The target is a DUF4258 domain-containing protein, or possibly one domain of it.

Target sequence: MRIQFSRHAEFQMKLRDVSKEIVRTVVRKSEKTTHRDDRTIVAQKKVRWHARDVLCRVIYKKIDKNTIRIITTYITTKIDKYSL

Starting antibody Fv, numbered sequentially along each chain: VH: EVQLVESGGGLVQPGGSLRLSCAASGFSVEFYFMHWVRQAPGKGLEWVAVVLPIAEETNYADSVKGRFTISADTSKNTAYLQMNSLRAEDTAVYYCSRIDIDSDTGLDYWGQGTLVTVSS VL: DIQMTQSPSSLSASVGDRVTITCRASQDIKNDLAWYQQKPGKAPKLLIYSATTLQSGVPSRFSGSRSGTDFTLTISSLQPEDFATYYCQQDWQSPLGPTFGQGTKVEIK

The two are predicted to dock like this:
């Protein structure tokens, strides 16, 4: 599966110090996914970030069968808010 | 059918406050960059603020930073603009609009606008 | 900060004329430019995005082009409903910081 990064995602990742490796891990090894529709997905995983346990959430869009595009990503400490 | 409806405009004195609402239908605000754009009488368009609710991302024009706060309530599918410490130069029609979370498009739908008048 | 400069600020034209409006970016923004039409008392309407892509429902007499940092909106044969003000807008860095050109008013000659 090919992972593309939108210009907006790259900007937000730089601003938030979130590596492409973390984003790829969240997409490939997500602990939970939520679907907006059949093309837009929110994936999440607990990760170690700056020596803290945090939740990384990644919003991406299916481009085709083998390709996704990362739209944005963010880090939150509000882990319970997104747990089920 | 995509619709955006602004409300909350009116006459206010300098230093006063107003809260604008942008009620959306036909899409979920959660997955859109929700923008406020204003237009002073006889002037051009000026971008004011943006929120992306799913990622809790916001930004503001320098002219309004520290005075205006943009937010969204996804359960009501509504964006808000809280305007404090209002000045005469904030007098304008305020439009809300949207950009899909994939930023390849422009501001494709606009509301009809709500007038804010700041005067003594 | 990316500045968008429109020219001319206004023009007069007759129905049937070919009208050209130019927008220049202060730096390379690739194709991340949109064009809007606004009639008095109305909200703006998206015409073109990504420099050249026509928004659904927009007449084919409207077209956009790019040469480096110079962008052009062309109306091939001006119609009575095209008398309006036109704005360009960029979002190259992010949708969190778009900027508009100052506008071009198209008036009846």

All structures and effects on binding described here come from computational prediction, not from laboratory measurement.

The model says light-chain Ser94His, in CDR-L3, leaves the interface about as strong as in the starting design, the first parent. Serine donates or accepts a hydrogen bond at the target's helical His8, whereas histidine only grazes that residue. Heavy-chain Ile54 also slips off target Ile59, and light-chain Leu96 off His8. These contacts seem individually dispensable here, and the parent stays.

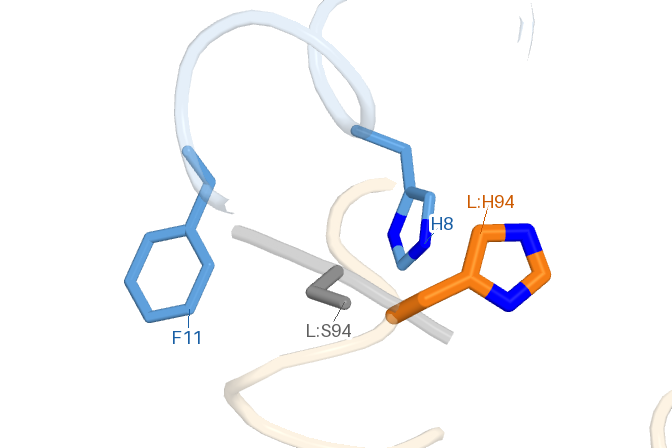
Light-chain Ser94His near target His8 and Phe11, with the old side chain gray, the new one orange and target residues blue. Here and below, any dashes link polar atoms that lie close in one sampled model; the text counts only contacts that most of the models share.

Carrying heavy-chain Phe33Gln in CDR-H1, the binder forms a weaker predicted interaction than the parent does. Phenylalanine only brushes target His8, yet with glutamine the model cannot place the binder reliably. There are no new contacts to interpret, but the ring may help shape the binding surface in a way a flexible, polar side chain cannot. Phe33 is kept.

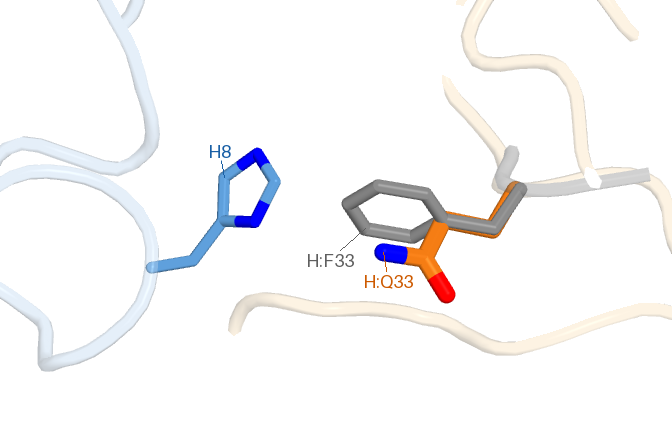
Heavy-chain Phe33Gln with target His8.

For heavy-chain Ile54Asp, in CDR-H2, the predicted binding verdict is strongly unfavorable. Isoleucine rests against Val42 and Ile59 on the target's strands, and its backbone hydrogen-bonds to Tyr74. With aspartate, no dependable binding arrangement emerges. A short, charged side chain probably both leaves this hydrophobic patch uncovered and pays a price for shedding its water. Ile54 stays.

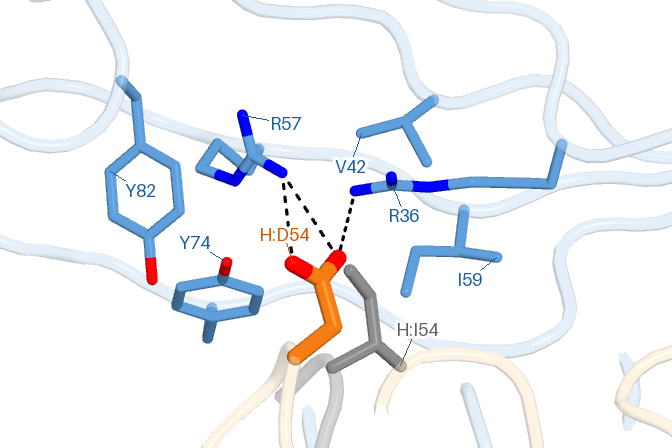
Heavy-chain Ile54Asp among target residues including Val42, Ile59 and Tyr74.

The light-chain Asp32Arg variant, altered in CDR-L1, is expected to bind far more avidly than the parent. Aspartate forms a salt bridge with the target's helical Arg7, while arginine lies against Arg7 despite their shared positive charge. Arginines can stack, but the local contacts alone do not explain so large a gain.

The wider interface shifts too. Heavy-chain Glu30 gains a salt bridge with target Arg36, heavy-chain Phe31 reaches target Asp37, and heavy-chain Ile101 meets target Lys61. Meanwhile, heavy-chain Ile54 loses its backbone hydrogen bond to Tyr74, light-chain Trp92 its packing against Arg7, and light-chain Ser94 its hydrogen bond to His8. The benefit may come from this reseating against the strands. The variant becomes the parent.

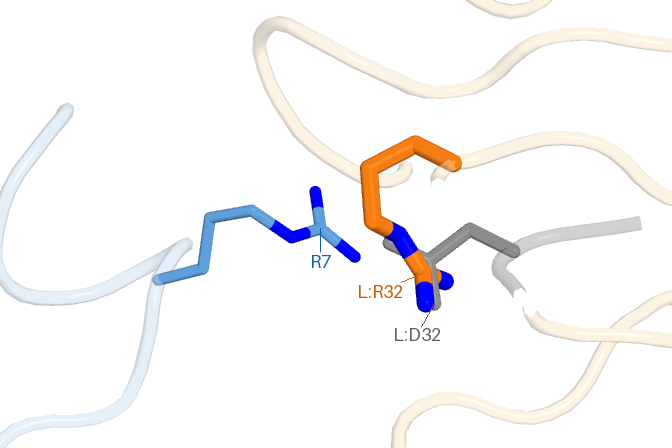
Light-chain Asp32Arg with target Arg7.

With light-chain Trp92His in place in CDR-L3, the binder appears to match the parent in predicted binding. Tryptophan now makes only glancing contact with target Arg7, and the histidine variant forms a backbone hydrogen bond to it. Such a bond needs no particular side chain, and the large indole ring seems to contribute little. The replacement is not carried forward.

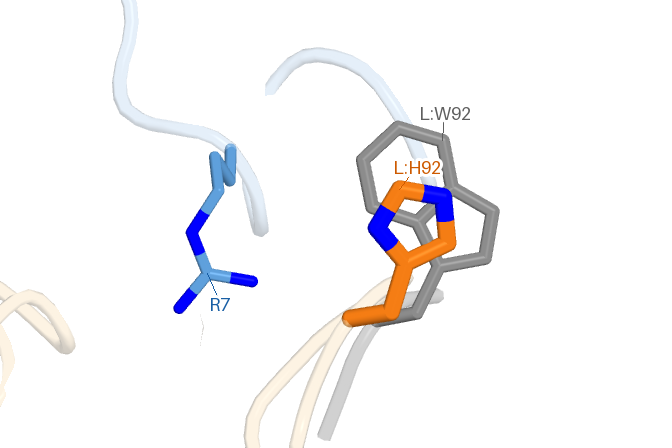
Light-chain Trp92His with target Arg7.

According to the model, light-chain Gln93Arg, next along CDR-L3, leaves interface strength essentially intact. Both residues lie against the target's helical Phe11, and light-chain Ser94 regains its hydrogen bond to His8. Either long side chain can presumably offer its methylene groups to the aromatic ring, with no evident benefit from the added charge. The parent keeps Gln93.

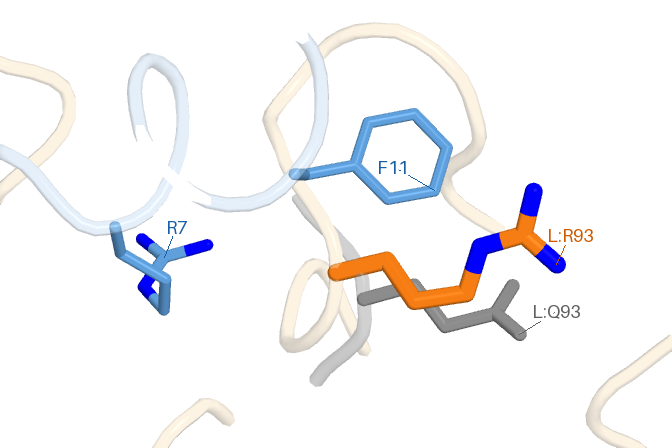
Light-chain Gln93Arg with target Arg7 and Phe11.

Carrying heavy-chain Asp104Gly in CDR-H3, the binder is predicted to hold the target more weakly than the parent does. Aspartate forms a salt bridge with target Arg7, and glycine makes no lasting contact. Light-chain Arg32 also parts from Arg7 and light-chain Asp91 loses its backbone hydrogen bond to it, although light-chain Trp92 settles against it again. The carboxylate probably positions Arg7 and offsets the charge of the two adjacent arginines. Asp104 is retained.

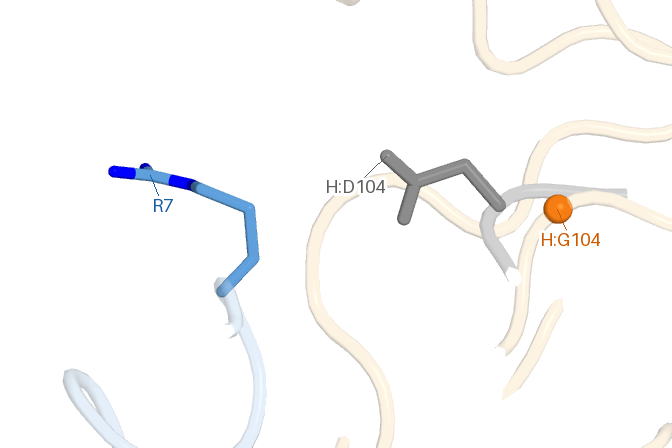
Heavy-chain Asp104Gly with target Arg7.

Looking at heavy-chain Asp100Tyr, also in CDR-H3, the computed verdict on binding is favorable. Aspartate makes a salt bridge with Lys61 on a target strand, whereas tyrosine both hydrogen-bonds to the lysine and packs along it. Heavy-chain Ile101 gives up its contact with Lys61, and heavy-chain Asp102 comes to rest against target Arg69. Lysine has a long hydrocarbon stem, so covering it while keeping a polar bond may be worth more than the ion pair. This variant is the new parent.

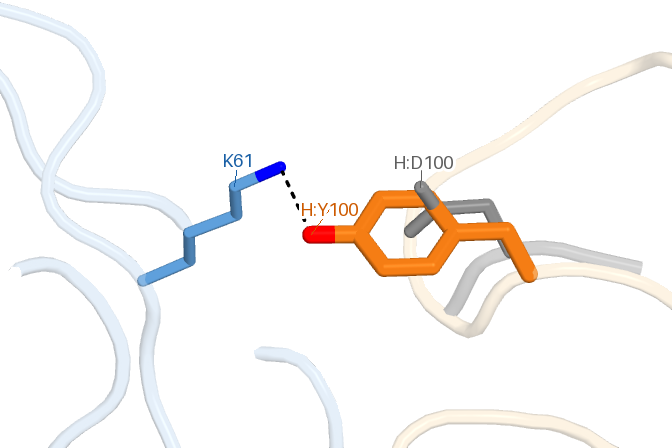
Heavy-chain Asp100Tyr with target Lys61.

The heavy-chain Ala55Ile variant, changed in CDR-H2, should by prediction bind far less avidly than the parent. Alanine sits just at the edge of contact with target Ile59, Thr72 and Tyr74, and isoleucine presses against them all. Its neighbors, however, are disturbed. Heavy-chain Ile54 leaves target Arg36, and heavy-chain Glu57 loses its packing against Arg16 and its hydrogen bond to Thr72, gaining one to Gln12. The branched side chain likely wedges the loop out of position, so Ala55 stays.

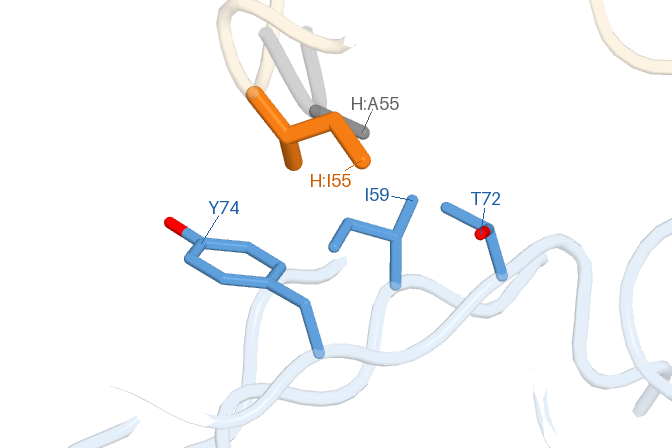
Heavy-chain Ala55Ile with target Ile59, Thr72 and Tyr74.

With heavy-chain Phe33Leu in place, the modelled binder falls far short of the parent. In this parent the phenylalanine packs against target His8, but leucine finds no consistent contact. Heavy-chain Ile54 also loses Arg36, and heavy-chain Asp102 loses its salt bridge with Lys61 and its packing against Arg69. Together with the glutamine result, this suggests that hydrophobicity is not enough, and that the flat ring supports the neighboring loops. Phe33 remains.

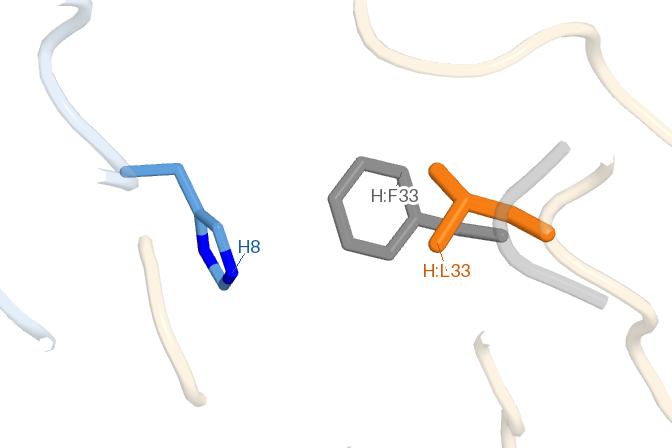
Heavy-chain Phe33Leu with target His8.

The model says heavy-chain Glu57Arg, in CDR-H2, greatly weakens the interface. Glutamate links the target's helix and strand surfaces, hydrogen-bonding to His8 and Thr72, packing against Gln12, Arg16 and Thr72, and forming a salt bridge with Arg16. With arginine, the binder's placement becomes uncertain. A longer, positive side chain would face Arg16 and could not accept hydrogen bonds as the carboxylate does, which plausibly dismantles this network. Glu57 is kept.

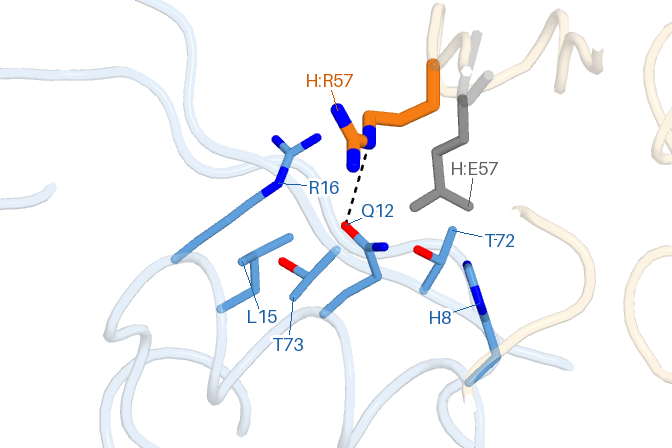
Heavy-chain Glu57Arg among target residues including His8, Gln12, Arg16 and Thr72.

Carrying light-chain Leu96Pro in CDR-L3, the binder makes a weaker computed interaction than the parent. Leucine leans on target His8, while proline has no stable contact with the target. Light-chain Pro95 now meets target Phe11, and heavy-chain Glu57 stops packing against Arg16 and Thr72. A second consecutive proline restricts the backbone and may reshape the loop. The replacement is dropped.

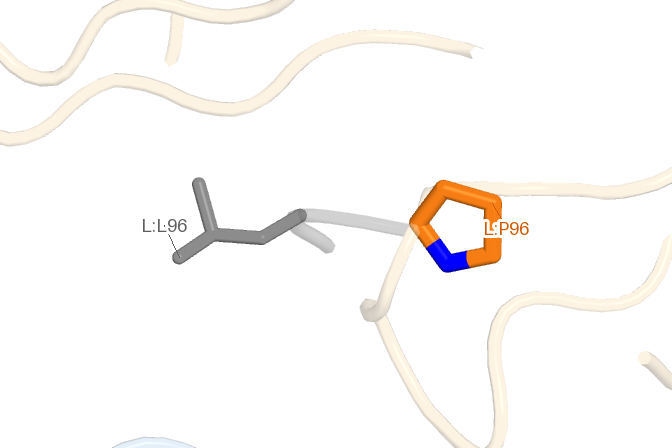
Light-chain Leu96Pro, with the old binder laid onto the new pose and no target residue close enough to be drawn.

Turning to light-chain Leu96Ser, the predicted binding verdict is neutral. Serine also gives up the leucine's contact with target His8, and heavy-chain Glu57 again stops packing against Arg16 and Thr72. Since these same losses are tolerated here, they are unlikely to explain the proline result, which points instead to backbone geometry. The parent stands, with Leu96.

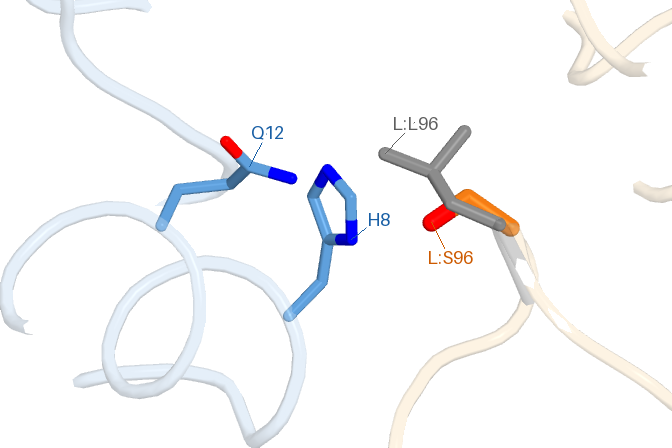
Light-chain Leu96Ser with target His8 and Gln12.

The heavy-chain Ile101Phe variant, in CDR-H3, is expected to bind more avidly than the parent. Isoleucine packs against target Ile71, and phenylalanine keeps that contact while extending to Thr40. The longer side chain probably covers more of the nonpolar surface on these strands, and it does so with no contacts lost elsewhere. This variant takes over as the parent.

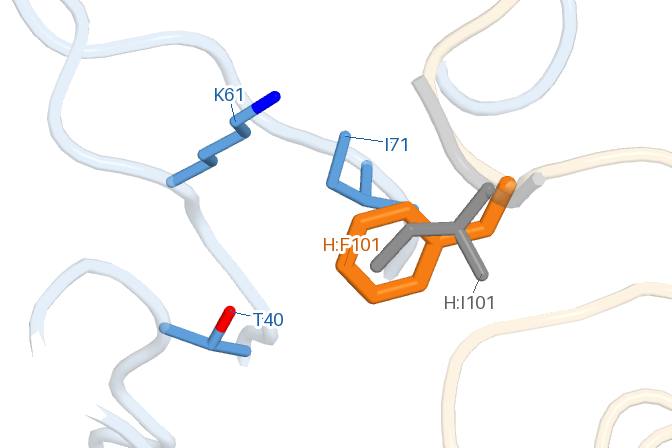
Heavy-chain Ile101Phe with target Thr40, Lys61 and Ile71.

With heavy-chain Ile54Ala in place, the binder is predicted to underperform the parent by a wide margin. Isoleucine here lies against target Arg36 and Ile59, whereas alanine only skims Ile59 and Tyr74. Heavy-chain Phe31 also loses target Asp37. Alanine brings no charge, so this result and the aspartate one together suggest that the site needs nonpolar bulk. Ile54 is retained.

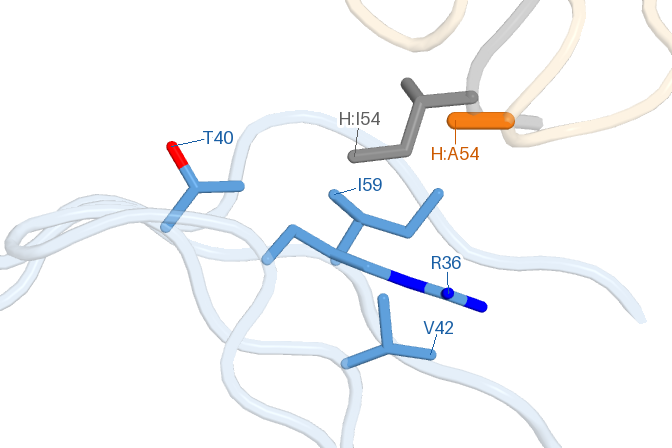
Heavy-chain Ile54Ala with target Arg36, Thr40, Val42 and Ile59.

In the model, heavy-chain Phe101Met leaves the interface about as strong as the parent's. Methionine packs against target Thr40 and Ile71 just as phenylalanine does. Reach and hydrophobicity therefore seem to matter more here than aromaticity, consistent with the shorter isoleucine contacting only Ile71. The parent keeps Phe101.

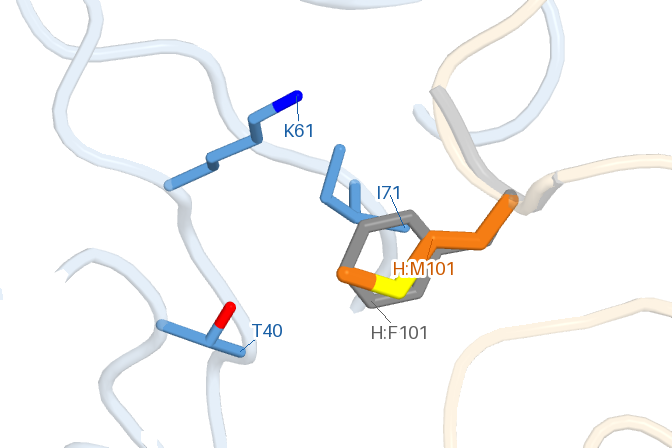
Heavy-chain Phe101Met with target Thr40, Lys61 and Ile71.

The best design overall combines light-chain Asp32Arg with heavy-chain Asp100Tyr and Ile101Phe. Its interface is modelled with confidence, and its predicted binding is far better than that of the starting design.

Final sequence: VH: EVQLVESGGGLVQPGGSLRLSCAASGFSVEFYFMHWVRQAPGKGLEWVAVVLPIAEETNYADSVKGRFTISADTSKNTAYLQMNSLRAEDTAVYYCSRIYFDSDTGLDYWGQGTLVTVSS VL: DIQMTQSPSSLSASVGDRVTITCRASQDIKNRLAWYQQKPGKAPKLLIYSATTLQSGVPSRFSGSRSGTDFTLTISSLQPEDFATYYCQQDWQSPLGPTFGQGTKVEIK

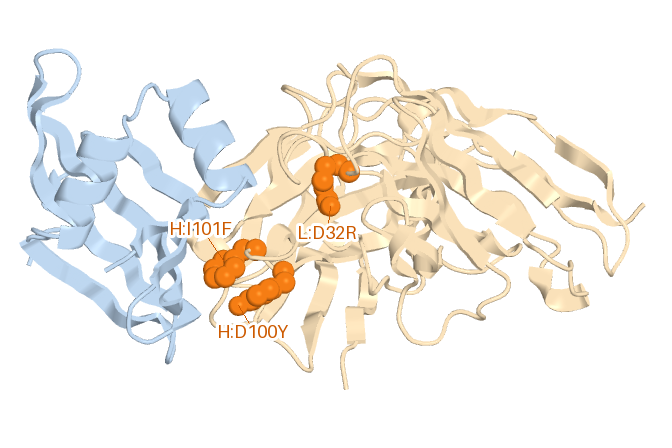
The whole final complex, with the target pale blue, the binder pale orange and side chains that differ from the start shown as orange spheres.

Against the target's strands, the predictions favor well-fitted nonpolar side chains: a bulky one at heavy-chain 54 for Ile59 and Arg36, a small one at heavy-chain 55, and phenylalanine or methionine at heavy-chain 101 to span Thr40 and Ile71. At heavy-chain 100 they prefer tyrosine, which both covers and hydrogen-bonds to Lys61. Around this packing, heavy-chain Glu30, Glu56 and Asp102 pair with target Arg36, Lys81, and Lys61 and Arg69, respectively, though none is tested by replacement.

Along the helical surface, the predictions favor heavy-chain Phe33 against His8, heavy-chain Glu57 linking His8, Arg16 and Thr72, and heavy-chain Asp104 paired with Arg7. Light-chain 32 does much better with arginine than with aspartate, so charge matching alone is an unreliable guide. Light-chain positions 92, 93, 94 and 96 each tolerate a replacement without a predicted gain. The changes to avoid are shrinking or charging heavy-chain 54, crowding heavy-chain 55, removing the ring at heavy-chain 33, reversing the charge at heavy-chain 57, stripping the carboxylate from heavy-chain 104, and placing proline at light-chain 96.